# Mutating a nanobody against an archaeal ABC transporter domain

The target, from an archaeal ABC transporter domain-containing protein: MPRNSSEEMTTFRRENIGYVFQFFNLLQDLTVLENILLIQELAGGRDEKRARELLALVGLEDEVDRFPTEISGGQQQRVAIARSLAKRPKLLLGDELTGNLDTKTSSMVMEVLVKACEAENITTVFVTHDESLTRYATRIIRLDSGVIISDEIV

The starting binder, a nanobody (VHH): QVQLQESGGGLVQPGGSLRLSCAASGDFSSINLVGWYRQAPGHQRELVAVKDTNGNAAYTESVKGRFTISRDNARKMVYLQMNSLKPEDTAVYYCNARRSGSISFRSDEYDYWGQGTQVTVSS

Modelled complex:
């Protein structure tokens, strides 16, 4: 069995790990609020108060009754962030989570992510090709062809 | 109105597979969300998987990678393919269907329910 790393944790830890992807994967027939409630139910039970609090944390308290097609890509990504927090993960993994977004929207989404993860005391690891996003990190690991070439504390 | 009937449950050894089927009758075209719930003895019913009309699916963490929900609208069927079964998957499995996009997801508030099919995974 491989030894654990921050993002190489195996299936043993996946129930405590949240994921945020470049593609939002919201259920299109559900409202913003219902997408959060669904994840809570899949994780053991609904908590509408917390669902609304998570949406407020990502700045979407006024959009809870809208469907994904009625909100912007940046808003959909913020719903996906709130959704990833709904099961109370200890670790959040992001894979090119702003790759579909323009630079201004990407900065806003990253600020929301950092704020939300600090508020929830969640360790966050994200993978990106965008060097400008390193300004949000406390530790930067650089890879070249799968090999670590640097590991910096900021 | 929609009526649902599950089948395909049974006894299986750990590591085995089963495919649950849910046959719908009535106005299936009005159904926006289909799903599977399960209830083990002494536990509350829990949501296992859902699928919307656009092909998006979501799963409870303990079944991700092992279970696949699918839907055949022409045949009015919903399926749950269950692979790598474990003793903790033992439960009565219920098919569920809902016809609106602004619906609470509490288990007792879904629109239509089947009668359940028993899945038993014995060591």

Numbering is sequential along each chain and follows no antibody scheme. The target site combines leucines (L27, L30, L38, L42) with charged residues (D29, E34, E41, R46). The binder's CDR2 meets the target's L27–D29 loop, framework L47 and T60 rest on target L42, and F105 of CDR3 lies against the target helix bearing E34, L38 and E41.

All structures and effects on binding are computed, not measured. Each step starts from the current lead, the best design so far, and only improvements carry forward.

## Step 1: N56->I

N56->I, compared with the starting binder, produces tighter predicted binding. Both side chains at this CDR2 position lie against target L27, but nonpolar isoleucine probably suits a leucine better than a polar amide does. This variant becomes the current lead.

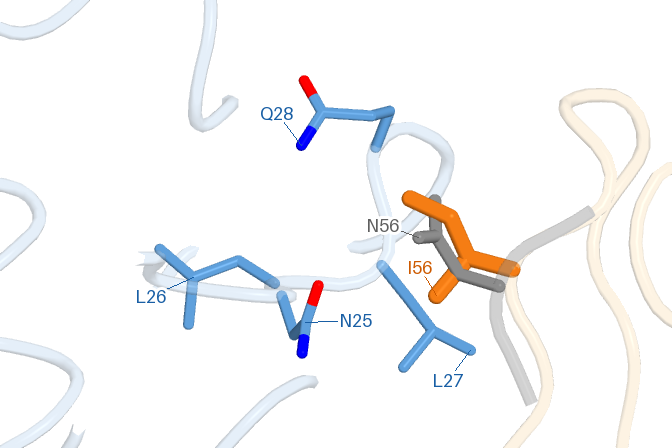
N56->I, with the old side chain gray, the new one orange, and target N25, L26, L27 and Q28 blue. Only one of the repeated predictions is pictured each time, with dashes for its possible hydrogen bonds; the discussion ignores those that don't recur across predictions.

## Step 2: T53->I/N54->A/F105->V

Here is the prediction for T53->I/N54->A/F105->V: binding is down. In CDR2, I53 keeps the backbone hydrogen bond to target D29 but lacks the hydroxyl that also bonded to it, and A54 leaves target Q28. The smaller V105 retains only packing against target R46. Any of these losses could contribute.

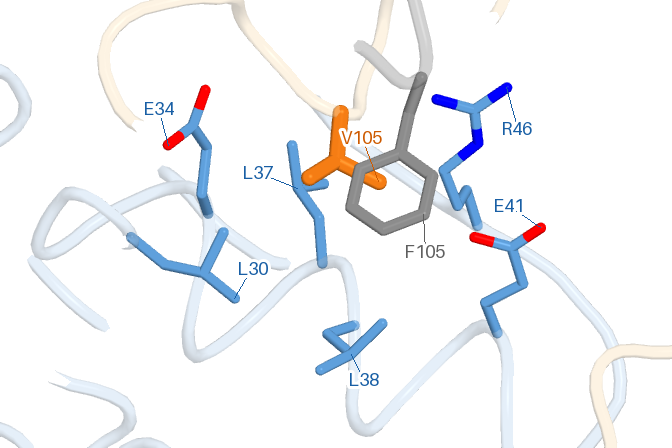
F105->V beside target E34, L37, L38, E41 and R46.

## Step 3: F105->E

Effect on affinity of F105->E: essentially none expected. The phenylalanine lies against target L37, L38, E41 and R46, whereas glutamate finds no lasting partner. The contacts do not explain why this loss is tolerated. The current lead keeps F105.

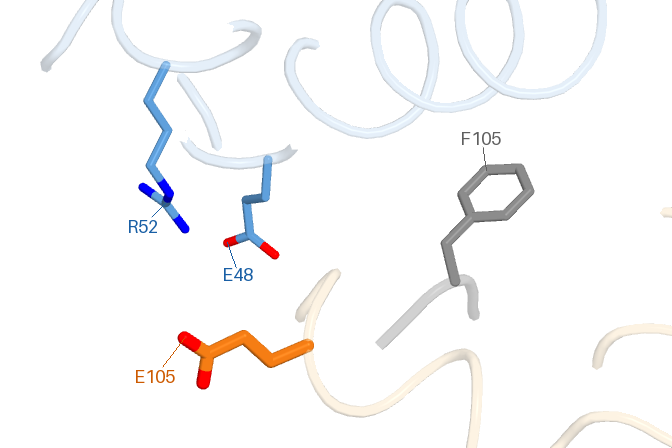
F105->E near target E48 and R52, with the old binder laid onto the new pose.

## Step 4: D52->K/A58->M/R98->N

D52->K/A58->M/R98->N, compared with the current lead, produces much looser predicted binding. Beforehand, D52 of CDR2 hydrogen-bonds to the backbone of target Q28, A58 skims the target's leucines, and R98 of CDR3 grazes target E41. The variant cannot be placed reliably on the target, and the three effects are entangled.

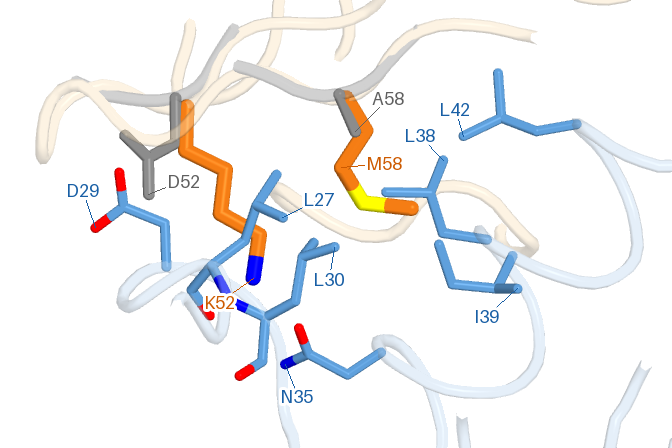
D52->K/A58->M in the earlier design's pose, near target L27, D29, L38 and L42.

## Step 5: I56->N/F105->P/R106->D

The prediction for I56->N/F105->P/R106->D is that binding is down. Restoring asparagine loosens the contact with target L27, and P105 merely brushes target E34. In CDR3, D106 replaces a salt bridge to target E48 with neighboring negative charges. Poorer packing and repulsion are both plausible causes.

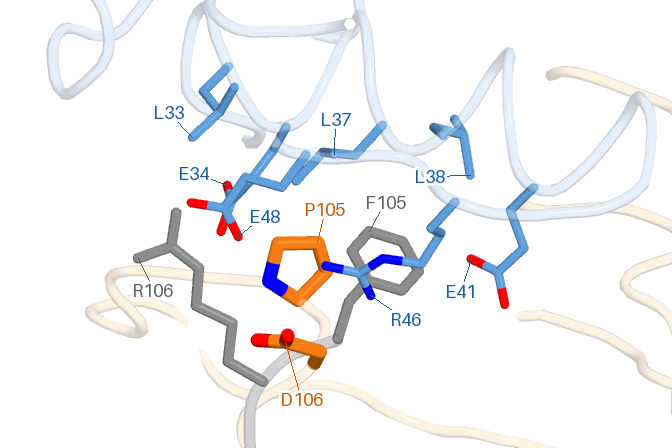
F105->P/R106->D beside target E34, L38, R46 and E48.

## Step 6: V50->L

Predicted effect on affinity of V50->L: strongly detrimental. Either side chain at this CDR2 position rests on target L38, so the contacts alone give no explanation. There may be too little room for the longer leucine.

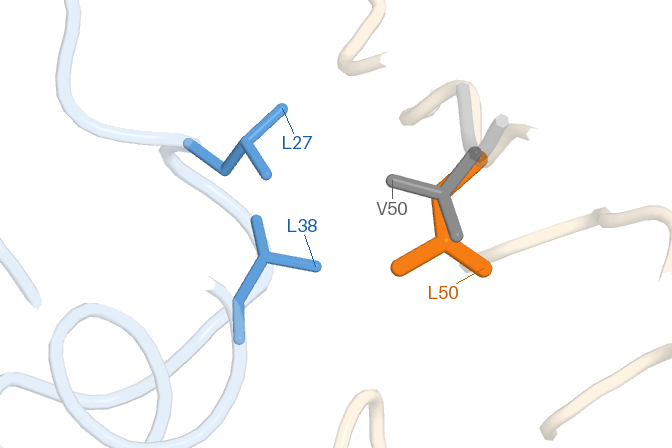
V50->L beside target L27 and L38.

## Step 7: D52->I

D52->I produces much looser modelled binding than the current lead, and no dependable pose emerges. Aspartate sits near the like charge of target D29, so removing it might seem helpful. However, an isoleucine side chain cannot hydrogen-bond to the backbone of target Q28, which may matter more.

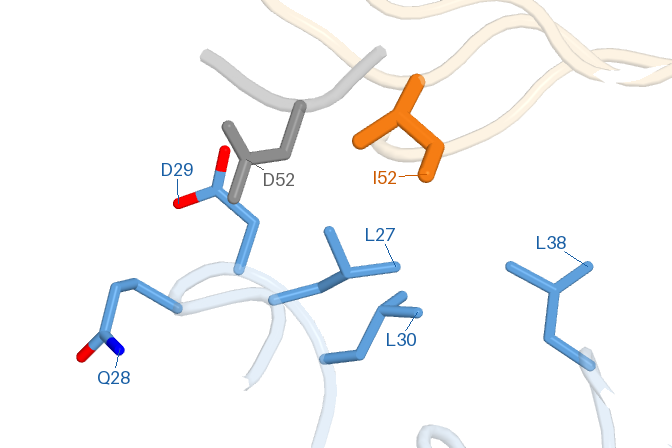
D52->I beside target L27, Q28, D29 and L30.

## Step 8: D52->K

Here is the prediction for D52->K: binding is sharply down. Lysine could in principle pair with target D29, yet the binder's placement becomes uncertain. A long cation probably cannot reproduce aspartate's fit against the target Q28 backbone. This mutation alone could account for step 4.

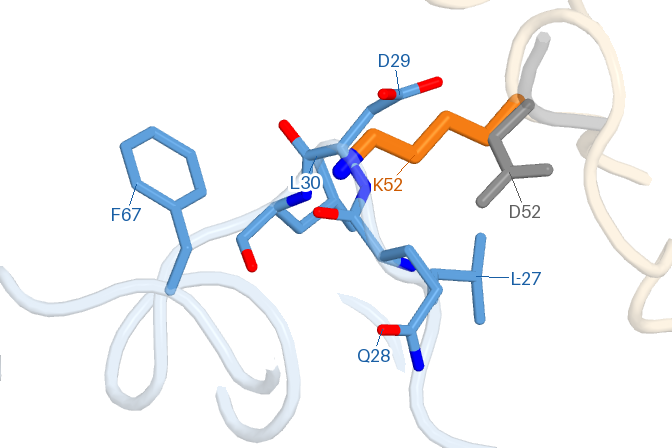
D52->K in the earlier design's pose, near target L27, Q28, D29 and F67.

## Step 9: L33->D/I103->T/S104->E

Expected effect on affinity of L33->D/I103->T/S104->E: strongly detrimental. In the current lead, CDR1 residue L33 grazes target L27 and L30, while in CDR3, I103 packs against target E34 and S104 brushes it. The variant has no reliable pose. Adding acids near an acidic surface while removing hydrophobic side chains may be responsible.

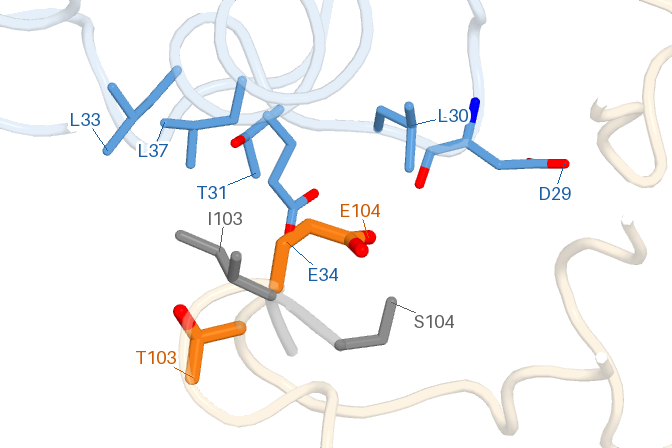
I103->T/S104->E in the earlier design's pose, near target L30, L33, E34 and L37.

## Step 10: D52->E/Y59->L/R106->K

D52->E/Y59->L/R106->K produces looser predicted binding than the current lead. E52 bonds to the backbone of target Q28 and D29, and binder N32 also gains a bond to the D29 backbone. However, T53 loses its side-chain bond to target D29, F105 leaves target L38, and K106 lacks the salt bridge to target E48. Position 59 in CDR2 still only skims target L42. The longer acid may disturb its neighbors, though its effect is not isolated.

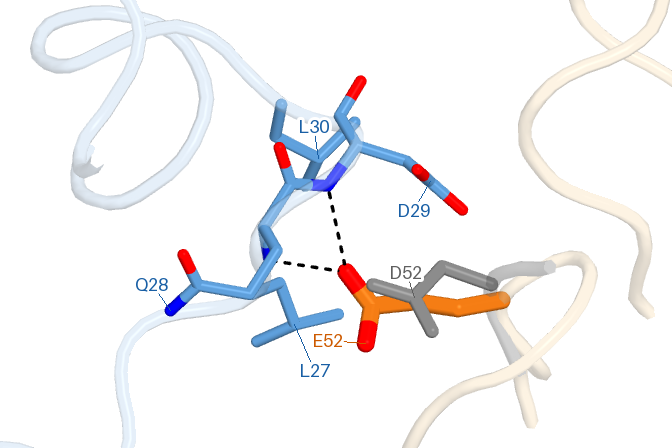
D52->E beside target L27, Q28, D29 and L30.

## Step 11: T53->P

For T53->P, computed binding is sharply down. Threonine engages target D29 through both backbone and hydroxyl. Proline has neither a backbone NH nor a hydroxyl, and it constrains the loop, which probably explains why no convincing pose remains.

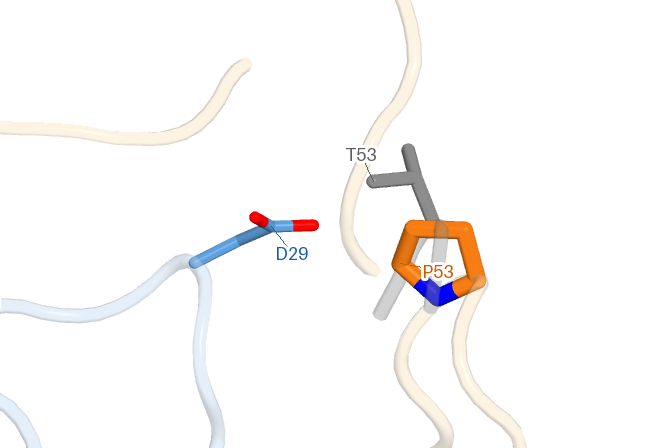
T53->P beside target D29.

## Step 12: A58->V

Predicted effect on affinity of A58->V: detrimental. This CDR2 alanine lightly touches target L27, L38 and L42. Valine packs against L27, but binder L47 loses target E41 and T60 loses its bond to the target L42 backbone. The added bulk seems to displace the neighboring framework.

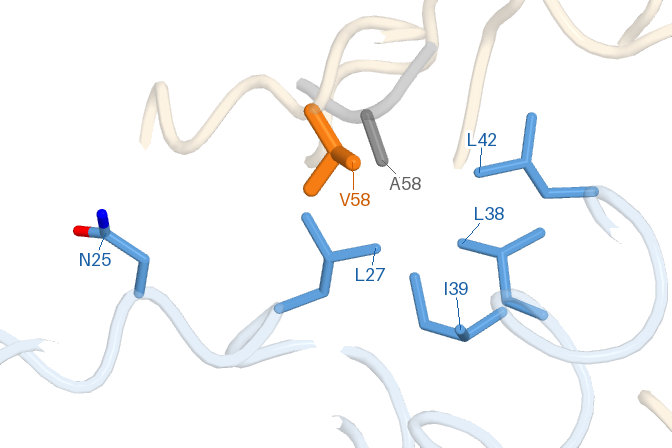
A58->V among target L27, L38, I39 and L42.

## Step 13: N32->A/D52->L/N54->Q

N32->A/D52->L/N54->Q produces looser modelled binding than the current lead. In CDR1, A32 releases target D29. L52 trades the bond to target Q28 for packing against target L27 and L30, and Q54 moves onto target D29. The pose shifts, adding contacts such as a salt bridge from binder E61 to target R14, but breaking the T53 backbone bond to target D29. The gains apparently do not repay the losses.

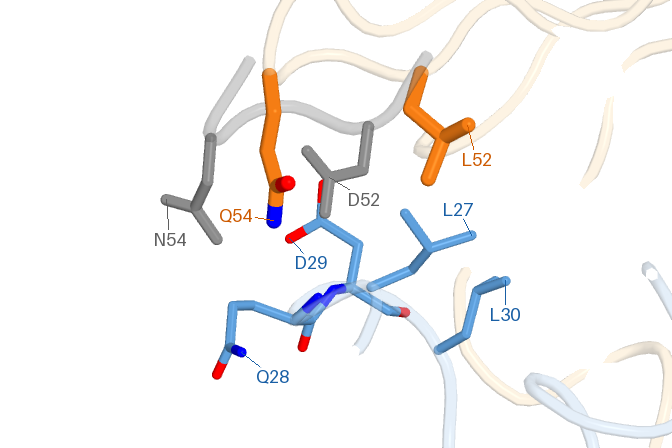
D52->L/N54->Q beside target L27, Q28, D29 and L30.

## Step 14: V50->A

Here is the prediction for V50->A: binding is about flat. Alanine still reaches target L38, and binder L47 now joins it, perhaps compensating for the lost volume. Together with step 6, this suggests a position that tolerates shrinking better than growing. The current lead keeps V50.

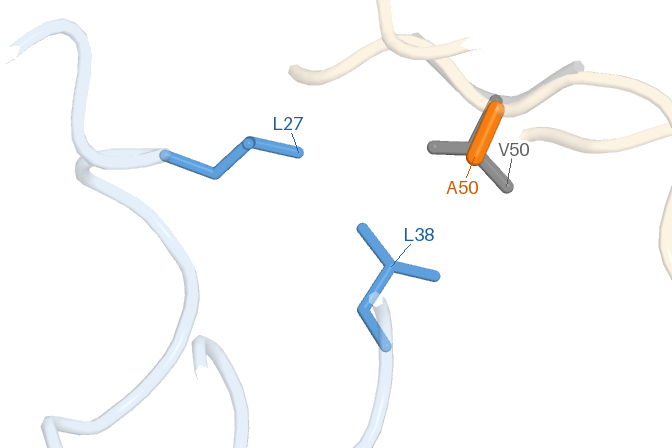
V50->A beside target L27 and L38.

## Step 15: T53->V/A58->S/S104->G

Expected effect on affinity of T53->V/A58->S/S104->G: strongly detrimental. Valine removes the hydroxyl that bonds to target D29, serine puts a polar group near the target's leucines, and glycine may loosen CDR3 near target E34. Without a trustworthy pose, these remain possibilities.

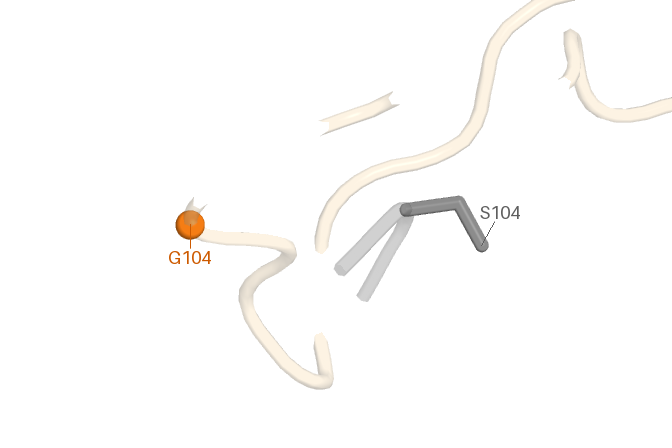
S104->G in the earlier design's pose, with no target residue close enough to draw.

## Step 16: T53->S/S100->R/I103->Y

T53->S/S100->R/I103->Y, compared with the current lead, produces tighter predicted binding. Serine preserves the backbone and hydroxyl bonds to target D29. In CDR3, neither R100 nor Y103 makes a stable contact, the I103 packing against target E34 disappears, and F105 leaves target L38. The contacts therefore do not explain the gain. All three mutations carry forward.

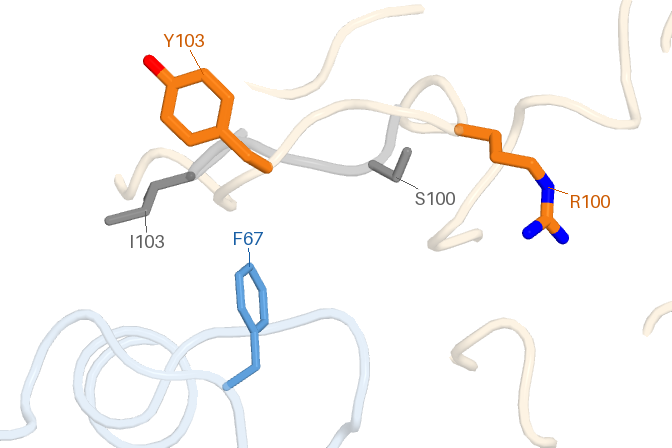
S100->R/I103->Y with target F67, the old binder laid onto the new pose.

## Step 17: L33->Q/D52->G/S107->G

For L33->Q/D52->G/S107->G, computed binding is sharply down. G52 loses the bond to target Q28 and only grazes target L27 and D29. Q33 brushes just target L30, G107 in CDR3 loses a faint contact with target R46, and T60 no longer packs against target L42. Given steps 7 and 8, losing D52 is the likeliest cause.

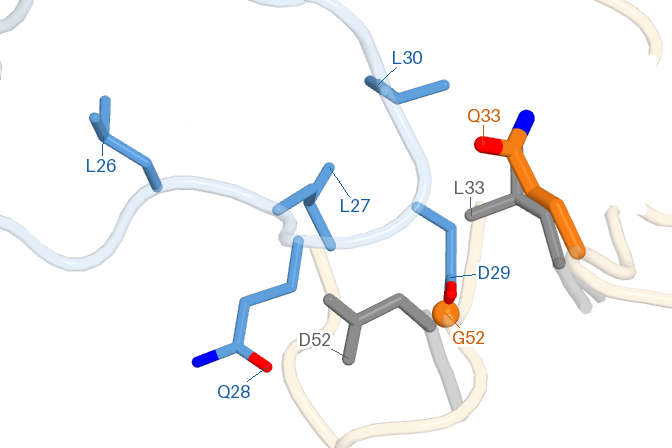
L33->Q/D52->G beside target L27, Q28, D29 and L30.

## Step 18: S29->N/S104->R/R106->S

Predicted effect on affinity of S29->N/S104->R/R106->S: beneficial. Where serine meets only target E34, R104 stretches along target L33, E34 and L37, makes backbone hydrogen bonds to target E34 and R46, and forms salt bridges with target E48 and D65. Its long stem and positive tip appear to suit this patch despite nearby target R52. Neither N29 in CDR1 nor S106 holds a contact, so R104 is the probable contributor, although it is not tested alone. All three mutations are kept.

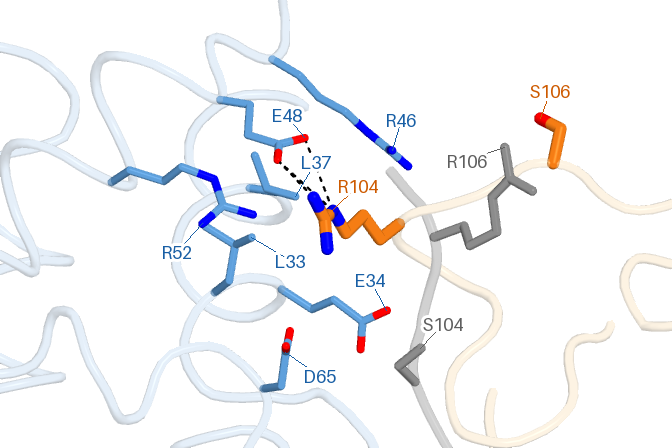
S104->R/R106->S near target E34, R46, E48, R52 and D65, with the old binder laid onto the new pose.

## The resulting design

The best design overall comes from step 18: QVQLQESGGGLVQPGGSLRLSCAASGDFNSINLVGWYRQAPGHQRELVAVKDSNGIAAYTESVKGRFTISRDNARKMVYLQMNSLKPEDTAVYYCNARRRGSYRFSSDEYDYWGQGTQVTVSS

It carries S29->N/T53->S/N56->I/S100->R/I103->Y/S104->R/R106->S and is predicted to bind far better than the start, with a confidently modelled interface. Its CDR3 contacts have changed since step 16. R100 now rests on target D29 and F67, while Y103 covers target L30, E34, L37, L38 and R46 and hydrogen-bonds to target E41, largely taking over from F105.

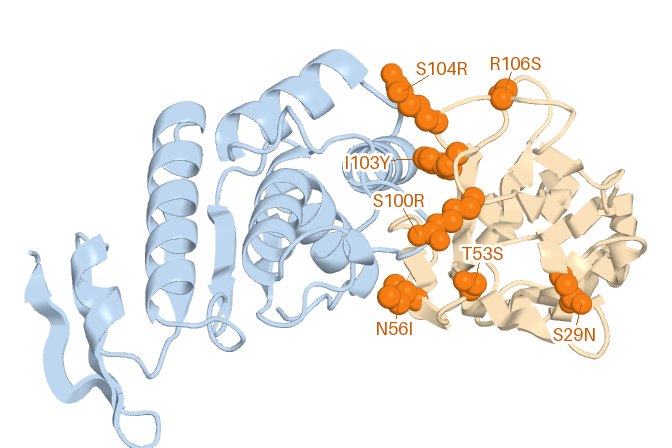
The final complex, with the target pale blue, the binder pale orange, and side chains that differ from the start as orange spheres.

## What this target wants from a binder

At the target's L27–D29 loop, the predictions favor short hydrogen-bonding side chains in CDR2: aspartate at 52 and serine or threonine at 53, flanked by hydrophobic isoleucine at 56. Against the target's leucines they favor compact residues, valine or alanine at 50 and alanine at 58, with framework L47 and T60 seated on target L42. In CDR3 they favor tyrosine at 103 and arginine at 100 and 104, the last reaching target E48 and D65, although this evidence comes from combined mutations.

The predictions argue against replacing binder D52, placing proline at 53, or enlarging 50 or 58. More tentatively, they disfavor removing the hydroxyl at 53 and introducing acids at binder positions 33, 104 and 106.